# Side-chain swaps in a minibinder against a Campylobacterota DUF177 protein

How do you cover exposed hydrophobic side chains when they sit among carboxylates that prefer to stay in water? That is the problem posed by this site on a DUF177 domain-containing protein from Campylobacterota, approached here with an 84-residue helical minibinder.

Target sequence: MEINKSFQGLELKAKSNKLKDGTFIIEGKLQGNVEVECIKCLKTFNREVNEDVKFKIVKPPYKGFDEEYDIIEMEKFDPTELLKSEVESIKNDYNICNECKTEEFNKEF

Starting binder: MRETLEILLTVALRVRNIEDPYAKYLAYKRMAKTIEDFINMEKKEELKSILKELFGIMQPKYYGQYLENLEKVIEKLKEKIAQQ

All structures and effects on binding are a prediction model's presumably reasonable guesses, not measurements. Each candidate is built on, and compared with, the working design, meaning the best one so far. Swaps always refer to binder residues.

## D20→K/L26→D

This pair leaves predicted binding about the same and is not kept. In the loop before helix 2, binder D20 hydrogen-bonds to target S85 but lies near the like-charged E88. Lysine removes both the bond and the repulsion. On helix 2, L26 rests against target D70, I72, S85 and E86, whereas aspartate bonds to S89 and brings its charge close to D70 and E86. Each swap trades something useful for something else, so the effects may cancel.

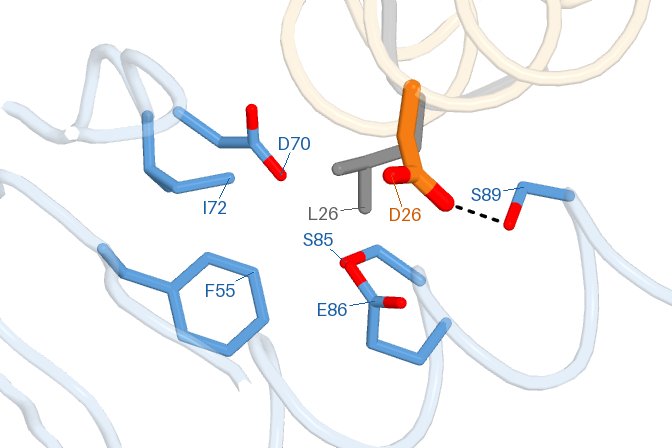
L26→D near target D70, I72, S85, E86 and S89, with the old side chain gray, the new one orange and target residues blue. The close-ups each come from a single predicted structure, whose polar contacts are dashed; a bond that most other predictions lack is treated as absent in the text.

## R14→K

Lysine is predicted to be tolerated, without benefit, so arginine stays. On helix 1, R14 only grazes target E37, I39, N92 and D93, while lysine settles against N92. The swap preserves a positive charge near acidic residues, and in this design there seems to be little specific contact to lose.

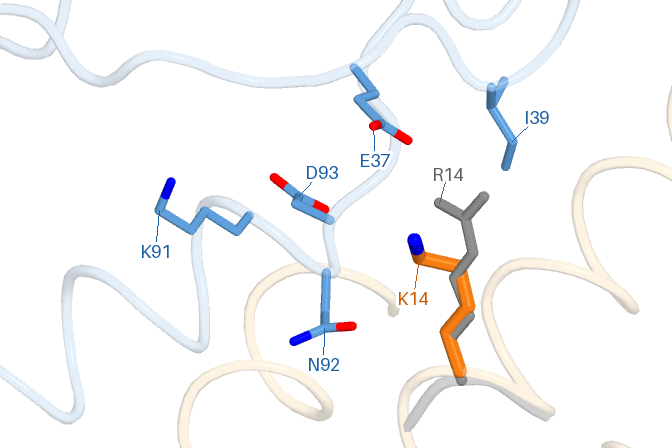
R14→K beside target E37, I39, N92 and D93.

## I18→Y

The result is a large predicted loss, and the swap is dropped. Binder loop residue I18 lies against target N92. Tyrosine hydrogen-bonds to N92 instead and leans on target E88. Helix 1 picks up some contacts, but binder E3 loses its salt bridge to target K107, binder T10 leaves target I39, and binder Y22 loses its bond to the target's E73 backbone. The larger ring may shift how the binder sits, at a cost that a new local hydrogen bond cannot repay.

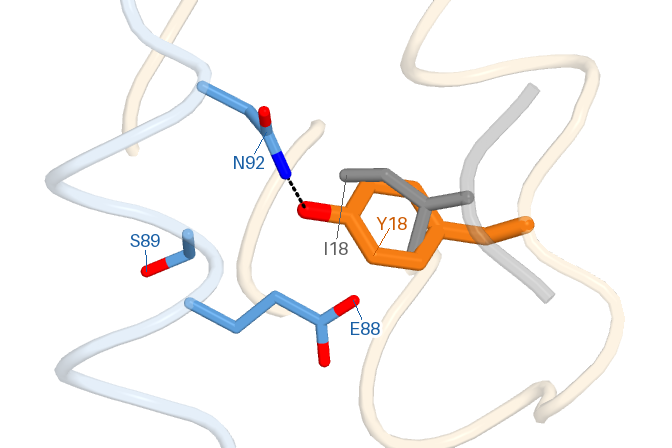
I18→Y with target E88, S89 and N92.

## T34→L

Leucine is predicted to destabilize the complex, so the working design keeps threonine. Both residues meet target Y94 from helix 2. Elsewhere, despite some added contacts, binder I7 loses target I39 and K40, and binder E3 approaches the like-charged target E104. Since binder I7 also uses Y94, extra bulk at position 34 plausibly disturbs the seating of helix 1.

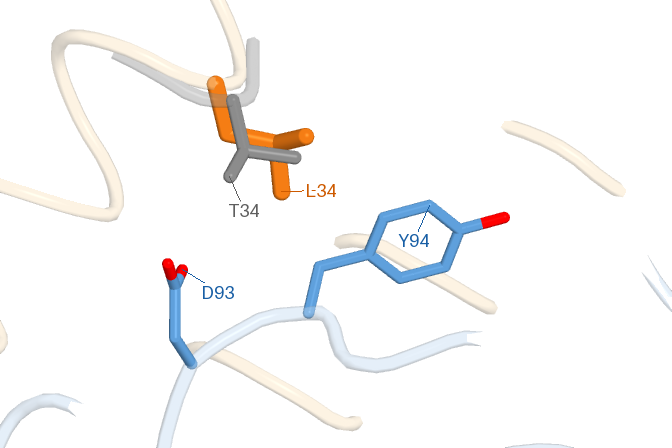
T34→L next to target D93 and Y94.

## I7→L

The modelled interface improves, and L7 enters the working design. This helix 1 position touches target I39, K40 and Y94 with either side chain. What changes is its surroundings: binder L8 now reaches target Y94, and binder V11 adds target I39 and D93. Leucine branches farther from the backbone than isoleucine and is generally more comfortable in a helix, which may let this whole face fit more closely.

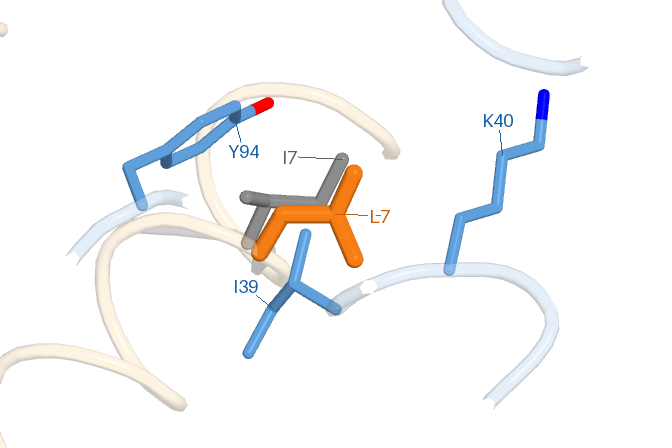
I7→L among target I39, K40 and Y94.

## E42→A

Alanine is predicted to be advantageous and is carried forward. In the loop after helix 2, E42 has no stable partner, and alanine only brushes target F109. New hydrogen bonds appear at the binder's N terminus, from the M1 backbone to target E108 and from binder T4 to target E104, although binder E3 also nears the negative E108. Removing an unpaired carboxylate may make it easier for the target's acidic C-terminal stretch to approach.

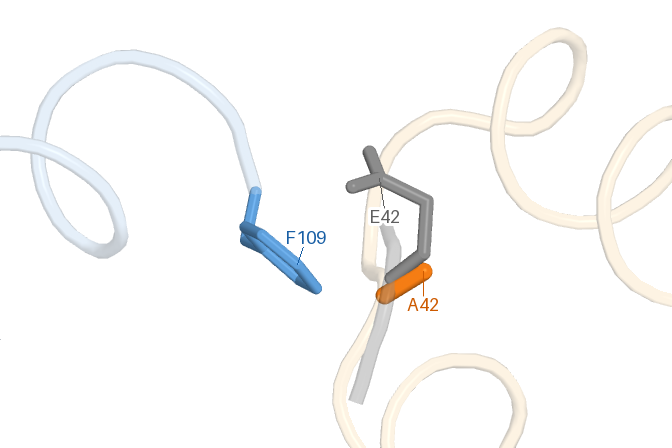
E42→A near target F109.

## Y22→F/K29→R

Together these helix 2 swaps are predicted to be neutral, and neither is retained. Binder Y22 contacts target I72, E73 and M74 and hydrogen-bonds to the E73 backbone. Phenylalanine lacks the hydroxyl and lies against target F55, I72, L82 and S85, so new packing may offset the missing bond. At position 29, arginine reproduces lysine's salt bridge to target D70.

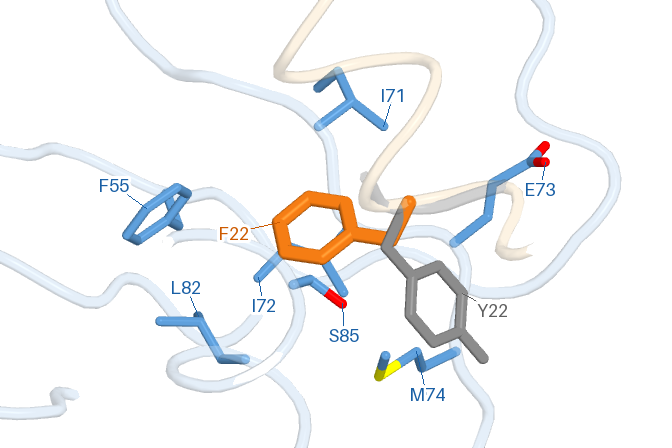
Y22→F with target F55, I72, E73, M74, L82 and S85.

## L47→I

Predicted binding hardly moves, and leucine remains. Either isomer reaches target F109 from helix 3. Binder K44 stops resting against target E108, at no evident cost. The contact with the phenylalanine ring appears indifferent to where this side chain branches.

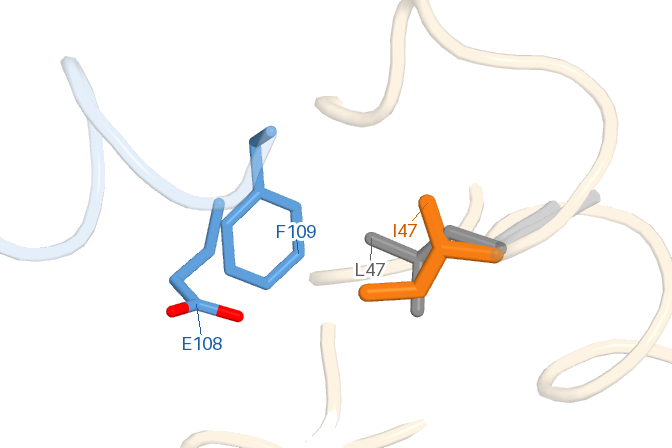
L47→I beside target E108 and F109.

## T34→S

Serine brings neither a predicted gain nor a loss, so T34 stays. Removing the methyl group gives up contact with target Y94, while the serine hydrogen-bonds to target D93. Taken with the leucine candidate, this suggests that this spot on helix 2 suits a small hydroxyl-bearing residue, which can use either target neighbour.

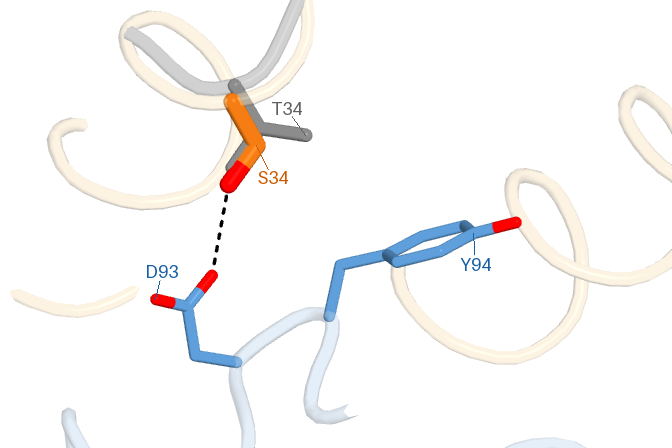
T34→S with target D93 and Y94.

## P60→V

The modelled interface is about as good as before, and the swap is not adopted. Proline and valine both merely skim target F65 from a binder loop. Binder T34 gains a hydrogen bond to target D93, without a net benefit. Proline's backbone restraint does not seem essential at this edge of the site.

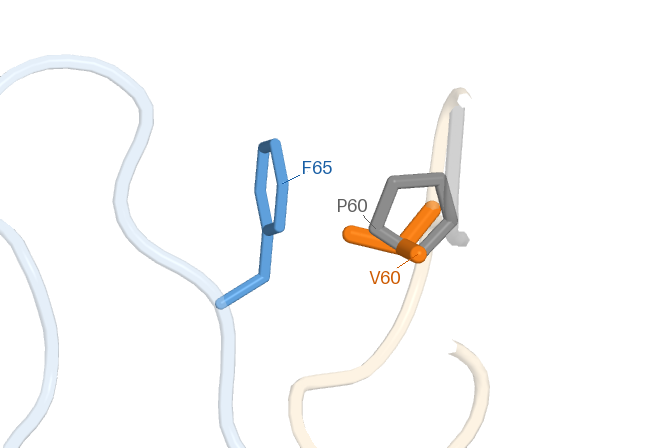
P60→V near target F65.

## M41→E

Glutamate is predicted to be tolerated, though the working design keeps methionine. At the end of helix 2, M41 touches target F105 and F109, whereas glutamate retains only F109. Its methylene groups may supply that contact while the carboxylate stays in water. Evidently the earlier result at position 42 does not mean that every nearby acid is costly.

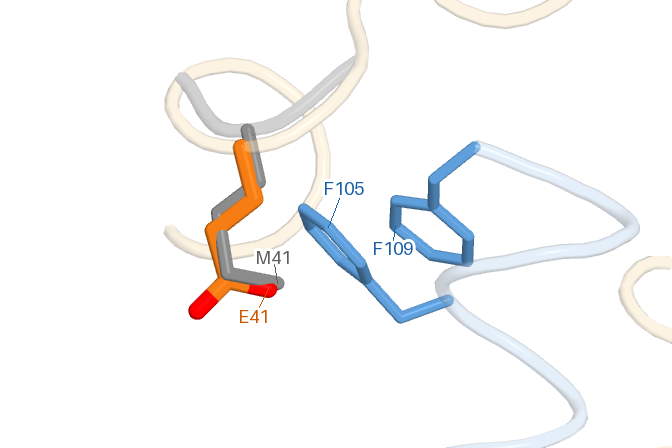
M41→E beside target F105 and F109.

## K43→H

This swap makes no appreciable difference to predicted binding and is set aside. With either residue, the binder loop forms a backbone-to-backbone hydrogen bond with target F109. Such a bond needs no particular side chain, which probably explains the indifference.

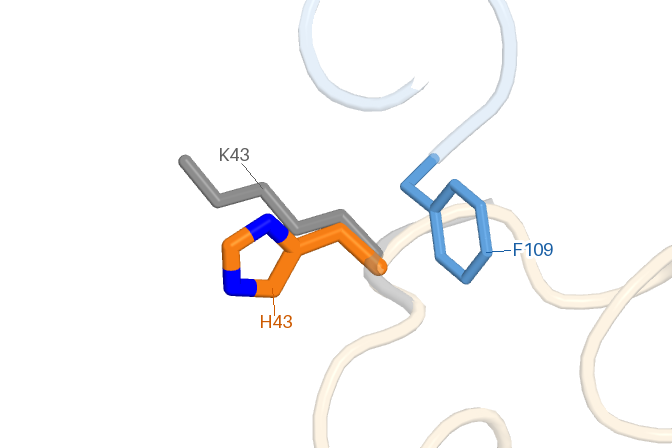
K43→H next to target F109.

## Y63→E

The complex is predicted to be about equally stable, and tyrosine stays. Binder loop residue Y63 lies against target Y62, I71 and E73 and shares a backbone hydrogen bond with G64. Glutamate keeps only Y62 and I71, and binder L26 also loses target I72. The contacts do not explain why these losses cost so little.

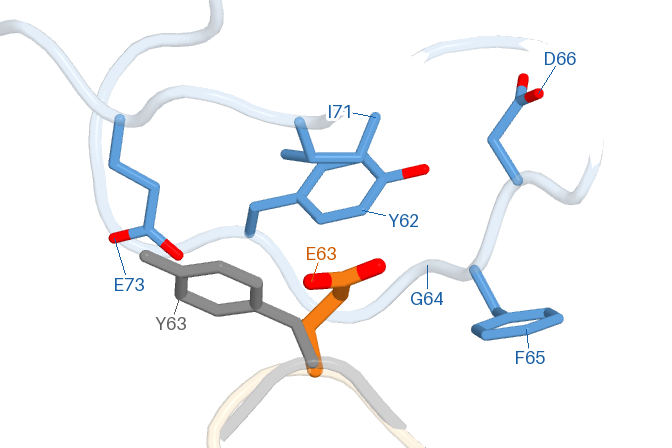
Y63→E among target Y62, G64, I71 and E73.

## T10→V/R30→H

The modelled interface deteriorates, and both swaps are discarded. On helix 1, valine keeps threonine's contact with target I39. On helix 2, R30 stretches along target S89, I90 and D93, hydrogen-bonds to S89 and forms salt bridges with E51 and E86, despite the target's nearby R47. Histidine preserves the packing but none of those polar links, and binder R14 loses a salt bridge to target E37. A shorter, mostly neutral side chain at position 30 is the likelier culprit, but the pair does not isolate it.

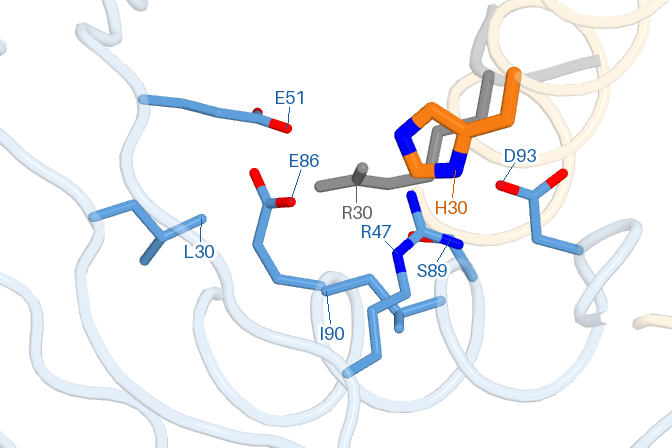
R30→H with target R47, E51, E86, S89, I90 and D93.

## Y25→I/K43→Y

This combination is predicted to improve binding, and both swaps join the working design. On helix 2, Y25 contacts target D70 and I71, while isoleucine scarcely reaches I71 and I72. In the loop, Y43 keeps the backbone bond to target F109 and adds packing against it.

Elsewhere, binder T4 and K29 settle against target E108 and D70, respectively, while binder Y22 leaves target E73 and binder Y63 loses its bond to target G64. Better coverage of the terminal phenylalanine is an appealing explanation, but removing bulk at position 25 could also matter, so the credit belongs to the pair.

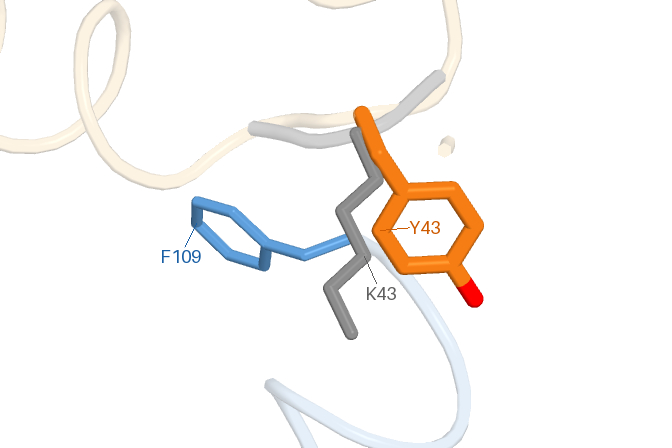
K43→Y beside target F109.

## E3→A/R30→D

These swaps are predicted to be severely damaging and are rejected. The binder can no longer be placed reliably, so there are no new contacts to interpret. Previously, E3 on helix 1 formed a salt bridge with target K40, and R30 on helix 2 paired with target E51 and E86. Alanine removes the first charge, while aspartate would face those glutamates with another acid. Repulsion is a reasonable inference, although either swap could contribute.

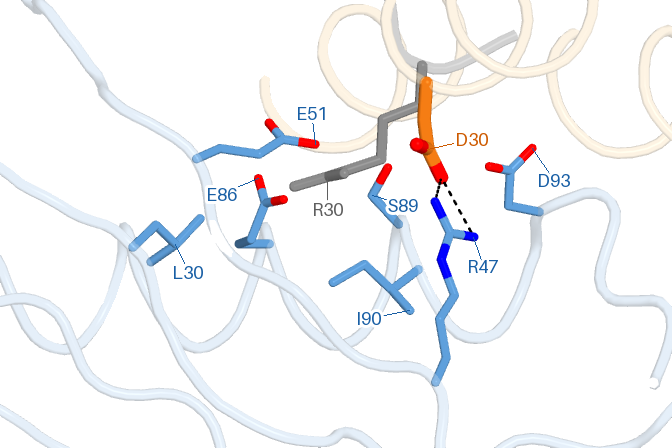
R30→D with target R47, E51, E86, S89, I90 and D93.

## V11→D

Aspartate is predicted to impair binding sharply, so valine stays. From helix 1, V11 nestles against target I39, D93 and Y94. After the swap, no dependable arrangement of the complex emerges. A carboxylate here would have to shed water against hydrophobic groups while sitting beside target D93, probably paying for both burial and repulsion.

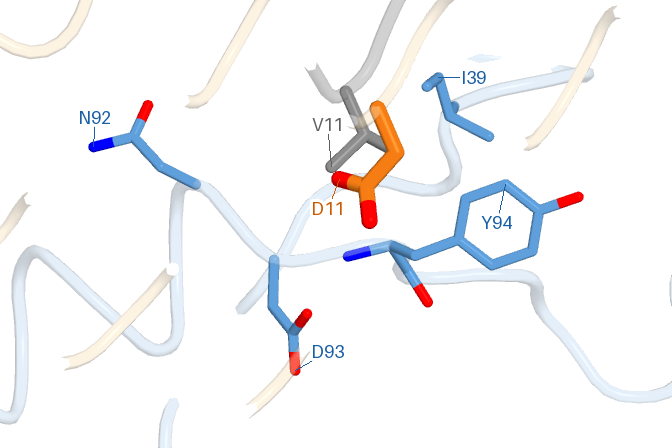
V11→D among target I39, N92, D93 and Y94.

## Y22→Q

Predicted binding holds level, and the working design is unchanged. Like tyrosine, glutamine touches target I72 and M74 from helix 2, and it also hydrogen-bonds to the E73 backbone. Among other shifts, target E108 loses its hydrogen bonds to binder T4 and gains a salt bridge to binder K44. With the earlier phenylalanine candidate, this suggests that position 22 can do without either the ring or its hydroxyl.

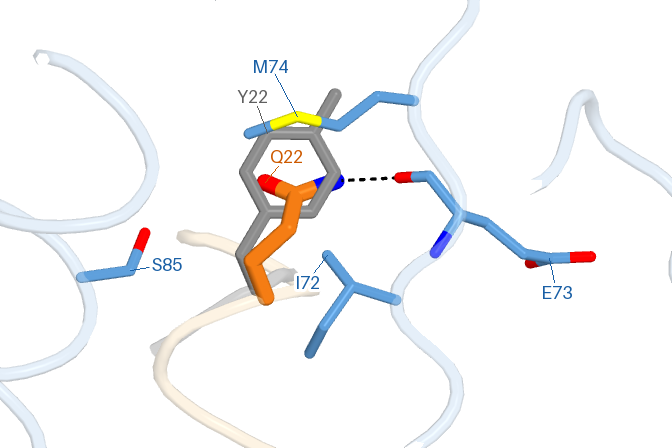
Y22→Q near target I72, E73, M74 and S85.

## E3→F

Phenylalanine is predicted to be tolerated but offers no gain and is not kept. On helix 1, E3 pairs with target K40 while lying near the like-charged E108. The ring gives up both attraction and repulsion and rests against target K40, E104 and E108. The salt bridge therefore looks replaceable. That points toward R30→D as the main problem in E3→A/R30→D, though alanine could not supply the same packing as phenylalanine.

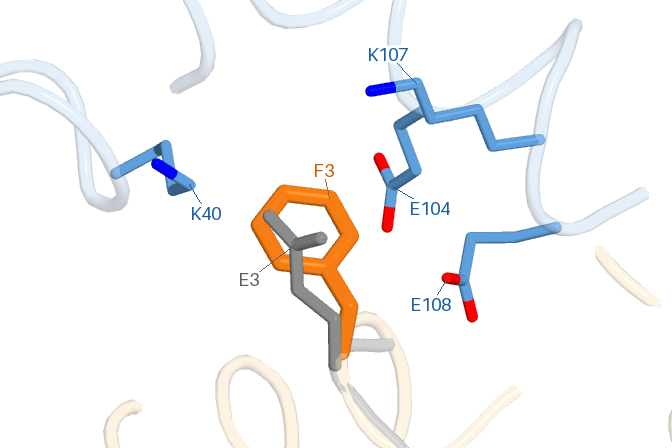
E3→F with target K40, E104, K107 and E108.

## I7→L/Y25→I/E42→A/K43→Y

These swaps make up the best design of the series, which has a confidently modelled interface and a large predicted gain over the start.

Final binder: MRETLELLLTVALRVRNIEDPYAKILAYKRMAKTIEDFINMAYKEELKSILKELFGIMQPKYYGQYLENLEKVIEKLKEKIAQQ

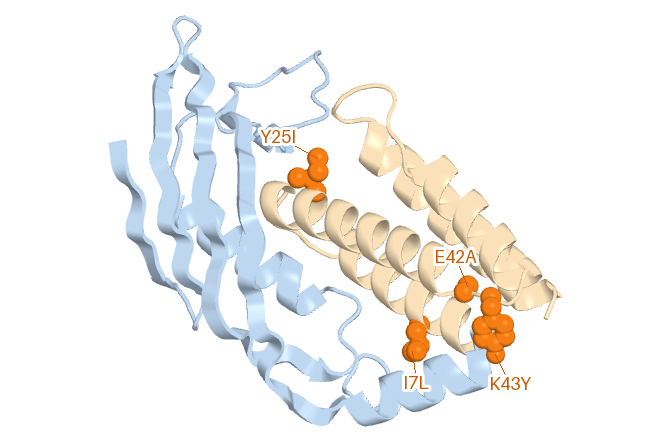
The whole final complex, with the target pale blue, the binder pale orange and side chains that differ from the start as orange spheres.

## What this target wants from a binder

The predictions favor a closely fitted hydrophobic face on helix 1 against target I39 and Y94, with leucine at binder position 7 and a nonpolar residue such as valine at 11. Nearby, binder position 34 does best with a small side chain, threonine or serine, and isoleucine suits position 18 far better than tyrosine.

On helix 2, they favor arginine at position 30, which has the length and charge to reach target E51 and E86, although that evidence comes from paired swaps. Either lysine or arginine at binder position 29 can partner target D70. Around target F109, the preferred binder loop has alanine at 42 and tyrosine at 43, the latter supported only together with isoleucine at 25. Binder positions 14, 22, 41, 47, 60 and 63 accept the alternatives tried, as position 3 accepts phenylalanine.

The predictions argue against an acid at binder position 11, the bulkier replacements tried at 18 and 34, and probably any loss of positive charge at 30. They favor preserving the fit of the hydrophobic face and the central salt bridges over adding an isolated hydrogen bond.